# Fitting a minibinder to a calponin-homology domain

A protein surface that mixes oily and charged side chains sets a binder two tasks: cover the nonpolar groups, and offer partners to the polar ones that lose their water in the process. The site here, on a calponin-homology (CH) domain-containing protein from Hexacorallia, is such a surface, mostly helical, with methionines and aromatic rings among carboxylates.

The target sequence: MAFRPFHPSAADSKGKMASKWDKETARDICAWIQRATGESVPSDDPTSFAETLNDGQTLCKLANQIKPGAIKKINKMKMPFHKMENIGWFSDFLREYGVQAEYIFVTVDLYEKQNVPQVLIALKWLKIESEKKGVKL

The starting minibinder, 71 residues long: QTLAELLEYLDRAVDEGRNSPRNQIERYQWLLRQLRESLASGAAKSRRDRIEHREMIRRVERRIAAIRAAQ

A model of the two together, with the target as the first chain:
Amino acid sequence: MAFRPFHPSAADSKGKMASKWDKETARDICAWIQRATGESVPSDDPTSFAETLNDGQTLCKLANQIKPGAIKKINKMKMPFHKMENIGWFSDFLREYGVQAEYIFVTVDLYEKQNVPQVLIALKWLKIESEKKGVKL
Amino acid sequence: QTLAELLEYLDRAVDEGRNSPRNQIERYQWLLRQLRESLASGAAKSRRDRIEHREMIRRVERRIAAIRAAQ
């Protein structure tokens, strides 16, 4: 079955989002994030995963481990737009780094937990792309 | 952070060129939803607050249109 990104304009009562959570991929990606950033991300459910990544700081650190200097600033404050700026800089990094558009997420997929499985997909393909480029984390 | 403070921040960030147009639109769309939900839920309790929310909605809609037109 082909994957279909979930986003706000889709008037779709998919209470099946939790059933789309690929725990094996999530464990691999969270271990990778921990190796790269030193930060622990829960892998067992999409809600805890998204909550831990919500402020975008860990994701920006990951980007800078993959490509030093990729993201010039990481906001530390809790104001919504500081968090959304971090997330947006990371999603821009995904595009610039070569992750195909169909695997990238929009800010509310993470920030509002509207499609957390899509965030995992983007990270999986970021890992694949980084390995193709010879990055060793 | 009030919705008015968030709008001021976002307008300034956009004017400073800090974020991509795609991300600017996403943030204005998020703020627009917060403003509409605030009106619908009754969280904007005073008549002045409701008028200010509607004014902010119009400002956000104009900013989104301007960013799209520049693309």

All structures and binding effects described here are computed predictions, and none has been measured. Each mutant is built from the best design so far, the incumbent, and compared with it.

## Q1M/N19H

Carrying Q1M/N19H, the modelled complex appears far less stable than the starting one, and both mutations are dropped. At the binder's N-terminus, methionine rests on target Met79 as glutamine did. In a binder loop, Asn19 hydrogen-bonds to target Glu85 and Trp89; histidine keeps the Glu85 bond but only packs against Trp89. Binder Ser20 also loses its bond to target Asp92. The loop is a plausible culprit, although this pair cannot establish that.

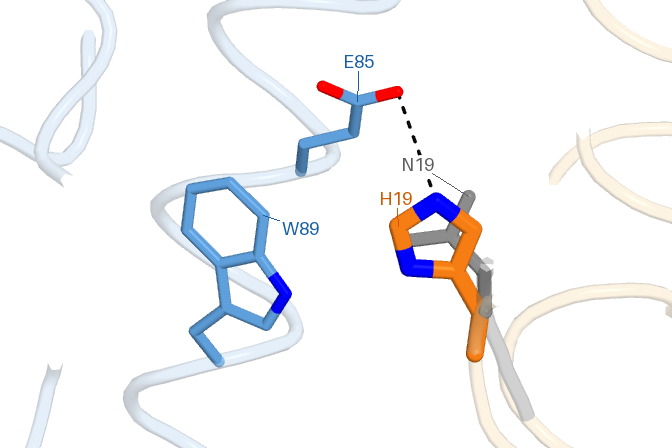
N19H beside target Glu85 and Trp89, with the old side chain in gray, the new one in orange and target residues in blue. These views use one predicted model apiece and draw its polar contacts as dashes; the description keeps to bonds found in a majority of the models.

## L3F

L3F probably improves binding, by prediction, and this mutant becomes the incumbent. Position 3 lies in the binder's first helix, where neither leucine nor phenylalanine keeps a lasting contact with the target. The contacts do not explain the gain.

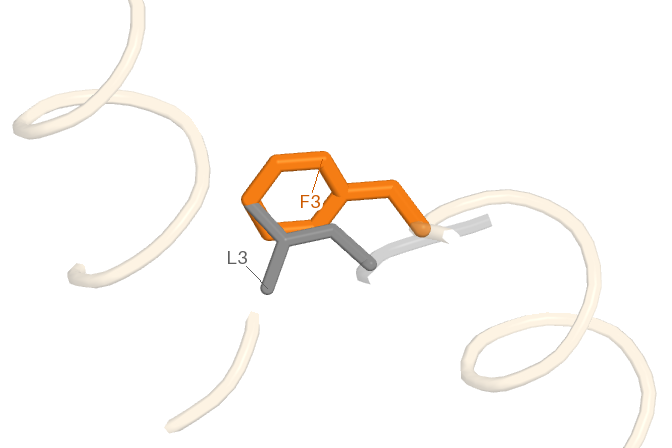
L3F, with no target residue near enough to draw.

## L10P

With L10P, the binder is predicted to hold the target far less firmly, so leucine stays. Leu10, in helix 1, lies against target Phe81, whereas the mutant cannot be placed reliably on the target. Proline lacks the amide hydrogen that a helix needs, so it likely distorts this one.

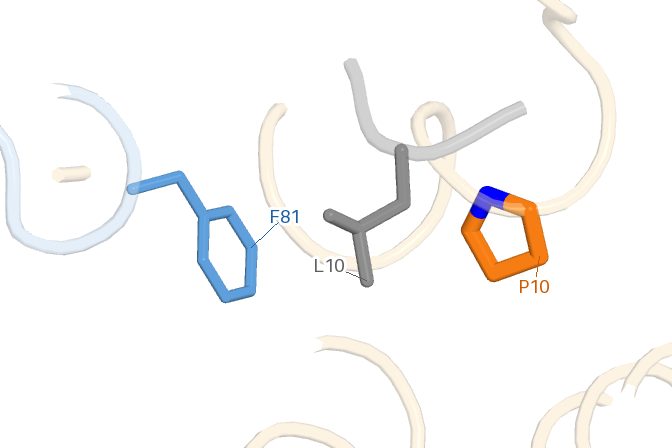
L10P laid onto the earlier design's pose, next to target Phe81.

## V14T/S46T

In silico, V14T/S46T should raise affinity, and both mutations are carried forward. Neither position 14 in helix 1 nor position 46 in a loop engages the target steadily, before or after, and binder Glu26 stops packing against target Val106. The improvement has no evident source at the interface and cannot be assigned to either threonine.

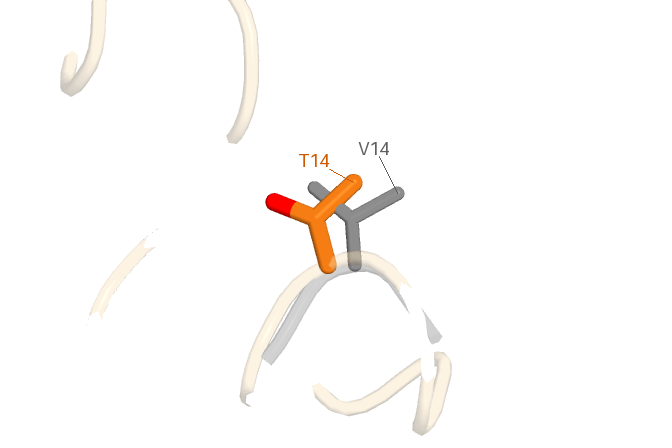
V14T, with no target residue within drawing distance.

## N19H

The binder with N19H alone is predicted to underperform the incumbent by a wide margin and is discarded. Histidine again trades the hydrogen bond to target Trp89 for packing. Binder Ser20 loses its bond to target Asp92, as does the backbone of binder Arg18 to Trp89. This mutation is enough to cause a large loss, perhaps because the bulkier ring pushes the loop out of alignment.

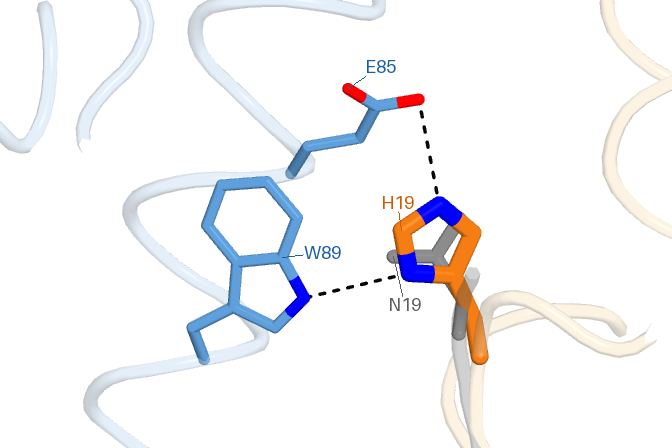
N19H near target Glu85 and Trp89.

## L10Y

Carrying L10Y, the computed complex appears much less stable than the incumbent's, and Leu10 is retained. Tyrosine still reaches target Phe81, but the surrounding contacts shift. Binder Ala13 now meets that ring and binder Asn19 packs against target Glu85, while binder Leu6 leaves Phe81. Binder Tyr9 loses its packing with target His82 and its hydrogen bond to Glu85. The large ring may change how helix 1 sits.

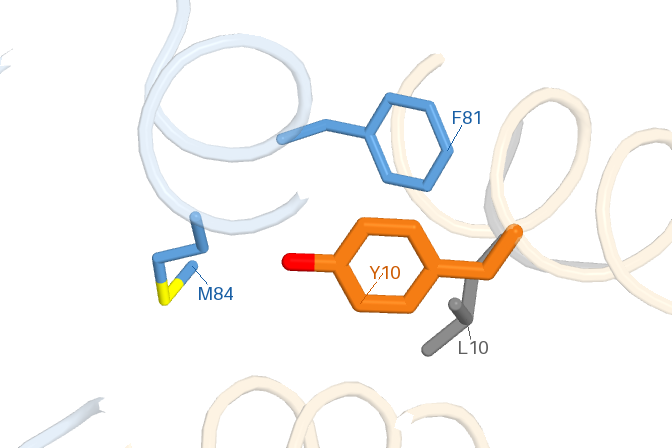
L10Y beside target Phe81 and Met84.

## R27M

R27M probably improves binding in the model, giving a new incumbent. In helix 2, Arg27 lies across target Phe81 and Met84 and hydrogen-bonds to the Met84 backbone. Methionine gives up that bond and packs against Phe81, Met84 and Glu85. Elsewhere, binder Glu26 regains target Val106, binder Asn19 packs against Glu85, and binder Arg18 approaches the similarly charged target Lys73. An uncharged side chain may simply be easier to bury beside this oily patch.

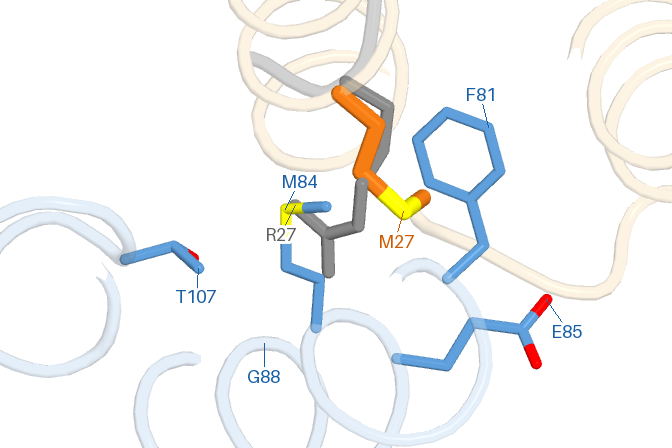
R27M among target Phe81, Met84, Glu85, Gly88 and Thr107.

## E26A/M27R

With E26A/M27R, the binder is expected to hold the target much less firmly, and neither helix 2 mutation is kept. Glu26 packs against target Val106 and hydrogen-bonds to the backbone and side chain of target Thr107; alanine only grazes Thr107. The restored Arg27 forms a salt bridge with target Glu85 but also reverses the previous improvement. Both mutations may contribute, in unknown shares.

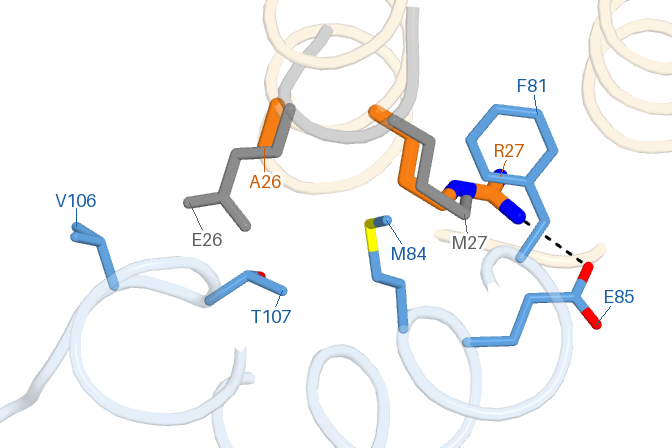
E26A/M27R with target Phe81, Met84, Glu85, Val106 and Thr107.

## M27Q

In silico, M27Q should leave affinity about the same, so Met27 remains. Glutamine keeps target Phe81 but gives up the packing with Met84 and Glu85. That suggests methionine's advantage over arginine owes more to shedding the charge than to broad packing.

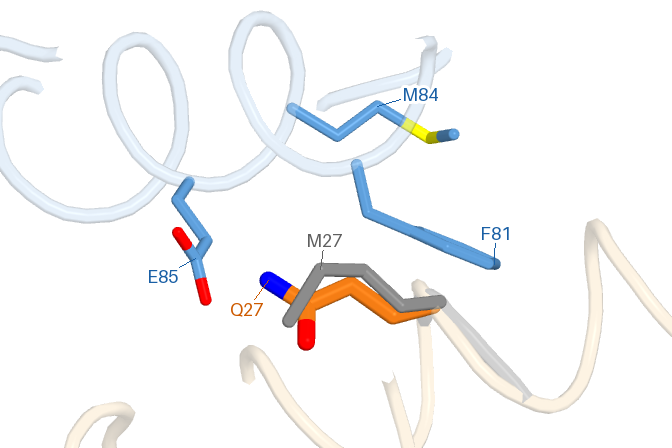
M27Q facing target Phe81, Met84 and Glu85.

## M27Q/R33G

The binder with M27Q/R33G is predicted to match the incumbent, which stays in place. Gln27 again packs only against target Phe81. Farther along helix 2, glycine removes the salt bridge from Arg33 to target Glu112. That bridge seems dispensable, as is common when water competes for the charges.

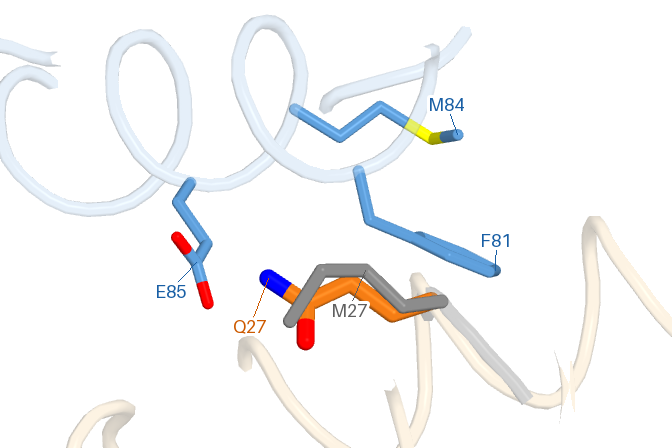
The M27Q mutation of this pair, with target Phe81, Met84 and Glu85.

## L10M

Carrying L10M, the modelled complex appears about as stable as the incumbent's, and the mutation is not adopted. Methionine takes over leucine's contact with target Phe81. Being flexible, nonpolar and comfortable in a helix, it can presumably fit where tyrosine and proline struggle.

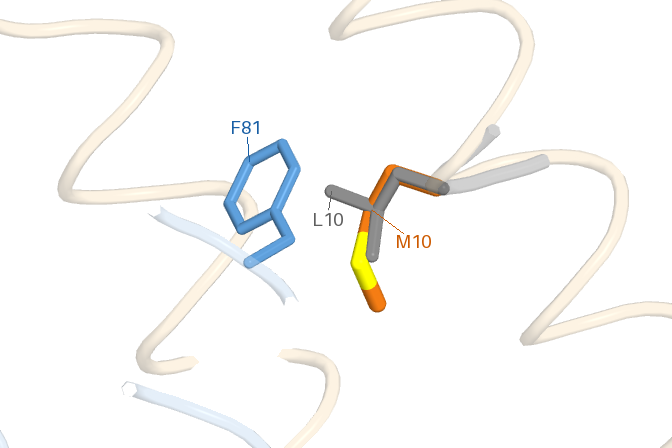
L10M next to target Phe81.

## L6M/L10P

L6M/L10P probably impairs binding severely, according to the prediction, and is set aside. In the incumbent's first helix, Leu6 touches target Met79 and Phe81, and Leu10 touches Phe81. The mutant has no dependable bound arrangement from which to read contacts. Proline alone already produced a large loss, so it could account for this one.

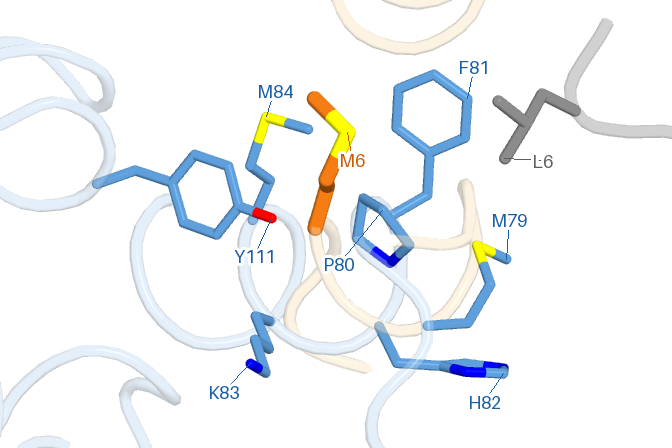
L6M, with the double mutant laid onto the earlier design's pose, near target Met79, Pro80, Phe81 and their neighbors.

## N23Q

With N23Q, the binder is expected to hold the target about as firmly, and Asn23 stays. This helix 2 asparagine hydrogen-bonds to target Asp92 and the backbone of target Gly88. The longer glutamine still packs against Gly88 but bonds instead to target Thr107 and the Met84 backbone. The new polar partners apparently make up for the old.

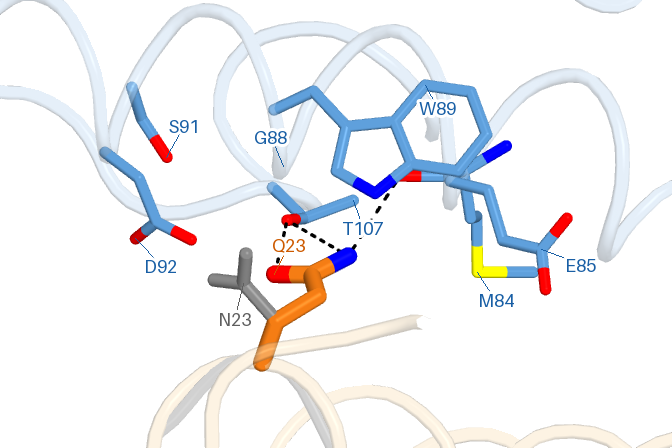
N23Q among target residues including Met84, Gly88, Asp92 and Thr107.

## R33K

In silico, R33K should not appreciably alter affinity, and the incumbent stands. Lysine preserves the positive charge but fails to maintain the salt bridge with target Glu112. Like the glycine mutant, it suggests that this pairing adds little.

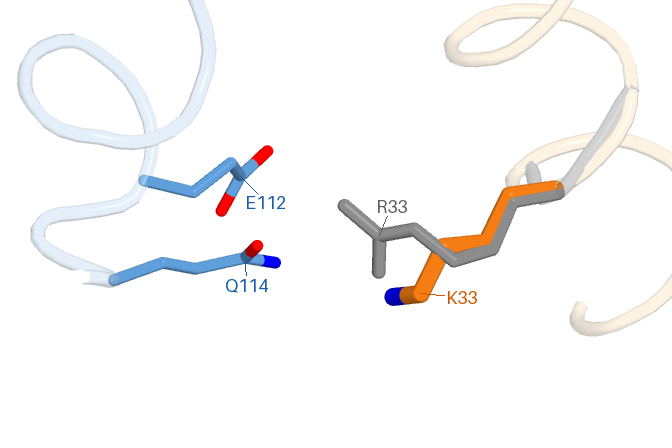
R33K near target Glu112 and Gln114.

## L6M

The binder with L6M alone roughly matches the incumbent in predicted binding, so Leu6 is kept. Methionine stays against target Phe81 and lets go of Met79, at no apparent cost. This strengthens the case against proline in L6M/L10P.

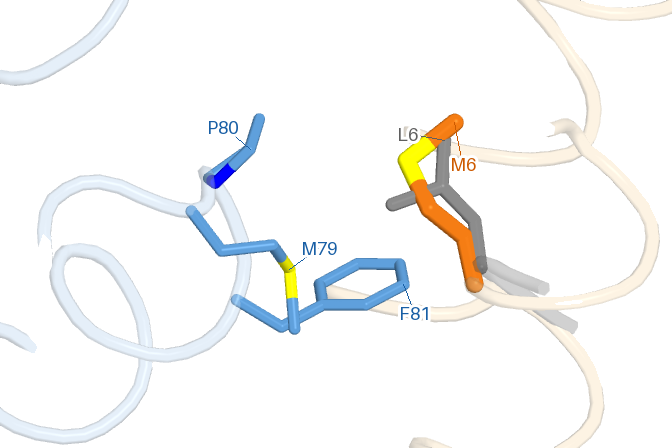
L6M beside target Met79, Pro80 and Phe81.

## Q1I/R22K

Carrying Q1I/R22K, the computed complex appears about as stable as the incumbent's, and neither mutation goes forward. Ile1 still rests on target Met79 and adds a backbone-to-backbone hydrogen bond with the target's own Phe3. In helix 2, Lys22 packs against target Arg95 as arginine did, leaving positive charges side by side. The chemistry changes little overall.

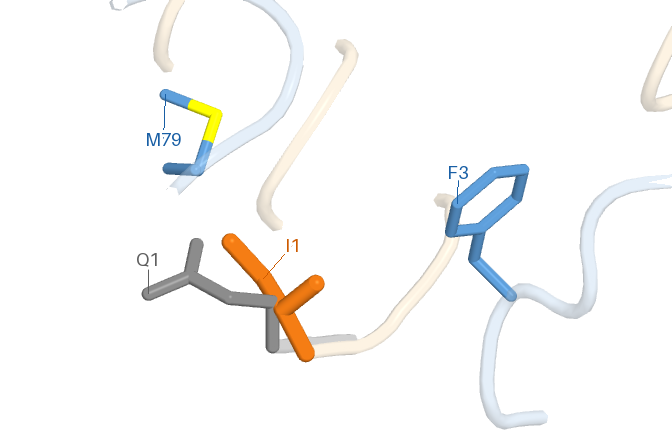
Q1I with target Phe3 and Met79.

## L6I/L10I

L6I/L10I probably impairs binding greatly in the model, and both leucines remain. The isoleucines still touch target Phe81, but binder positions 6 and 9 lose target Met79, binder Trp30 stops packing against target Glu112, and binder Arg18 moves away from target Lys73. Isoleucine branches closer to the backbone than leucine, which may unseat helix 1. Either mutation, or both, could be responsible.

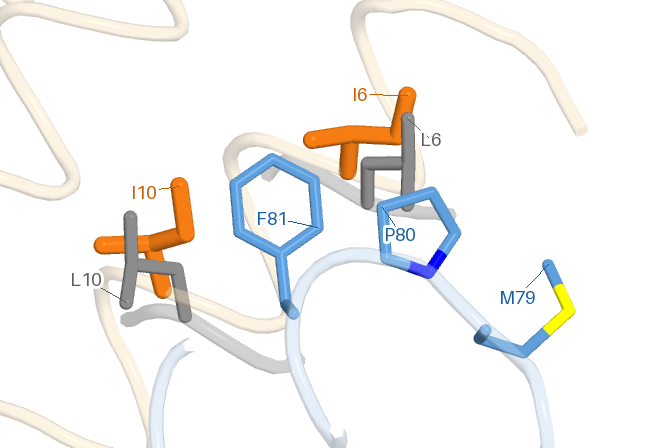
L6I/L10I beside target Met79, Pro80 and Phe81.

## S20A

With S20A, the binder is predicted to hold the target about as firmly, and serine is retained. Removing this loop hydroxyl reduces the hydrogen bond with target Asp92 to a glancing contact. Loss of the same bond is therefore unlikely to explain the N19H result on its own.

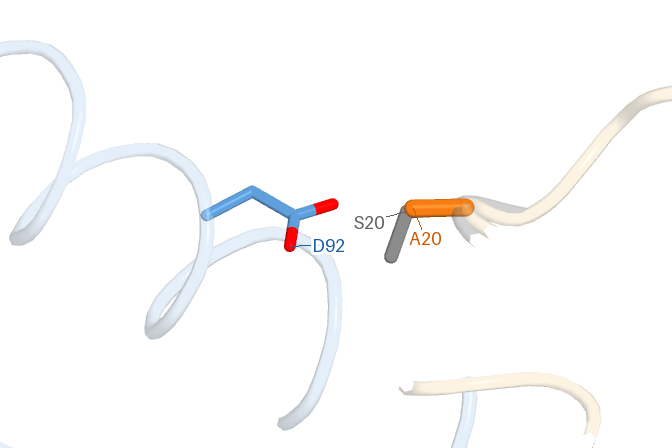
S20A next to target Asp92.

## R18E

In silico, R18E should leave affinity essentially unchanged, so Arg18 stays. This loop arginine forms a salt bridge with target Glu85 but sits near the positive target Lys73. Glutamate pairs with Lys73 instead, and the backbone bond to target Trp89 survives. Reversing the charge seems to be an even trade.

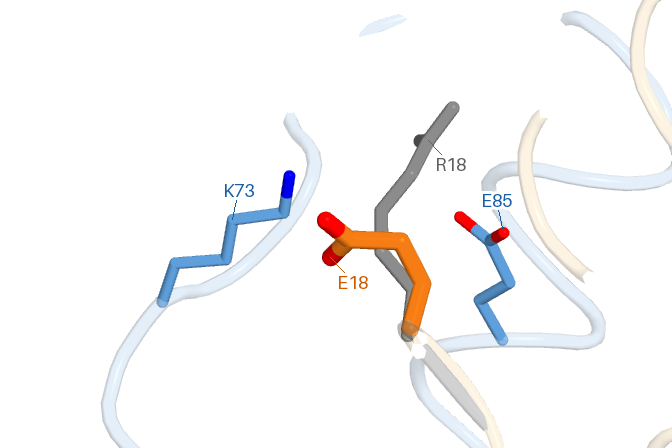
R18E with target Lys73 and Glu85.

## The final design: L3F/V14T/R27M/S46T

The best design overall is: QTFAELLEYLDRATDEGRNSPRNQIEMYQWLLRQLRESLASGAAKTRRDRIEHREMIRRVERRIAAIRAAQ

It is predicted to bind far better than the starting design, and its interface is modelled with confidence. Of its mutations, only R27M lies in steady contact with the target.

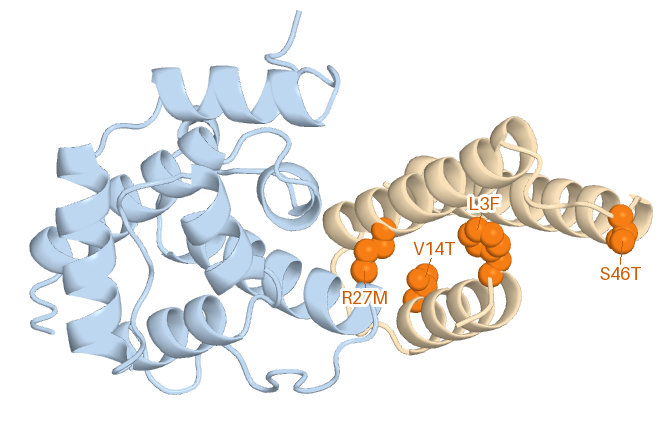
The final complex, with the target in pale blue, the binder in pale orange and the side chains changed by L3F/V14T/R27M/S46T as orange spheres.

## What this target wants from a binder

The predictions favor a close nonpolar fit around target Phe81, supplied by binder Leu6, Tyr9, Leu10, Met27, Trp30 and Leu31. Positions 6 and 10 each accept leucine or methionine, and position 27 does better with uncharged methionine or glutamine than with arginine. Tyr9 and Trp30 also hydrogen-bond to target Glu85 and Glu112, respectively, though their importance, like that of Leu31, is inferred from contacts alone.

Around this patch, the predictions favor a compact asparagine at binder position 19, bonded to target Glu85 and Trp89. Binder Glu26, facing target Thr107, also looks worth keeping, although it was changed only in a pair. Binder positions 1, 18, 20, 22, 23 and 33 tolerate at least some substitution. Away from the contacts, Phe3 and the Thr14/Thr46 pair are favored for reasons that remain unclear.

The changes predicted to cost most, and so the ones to avoid, are proline or tyrosine at 10, isoleucine at both 6 and 10, histidine at 19, and alanine at 26 combined with arginine at 27.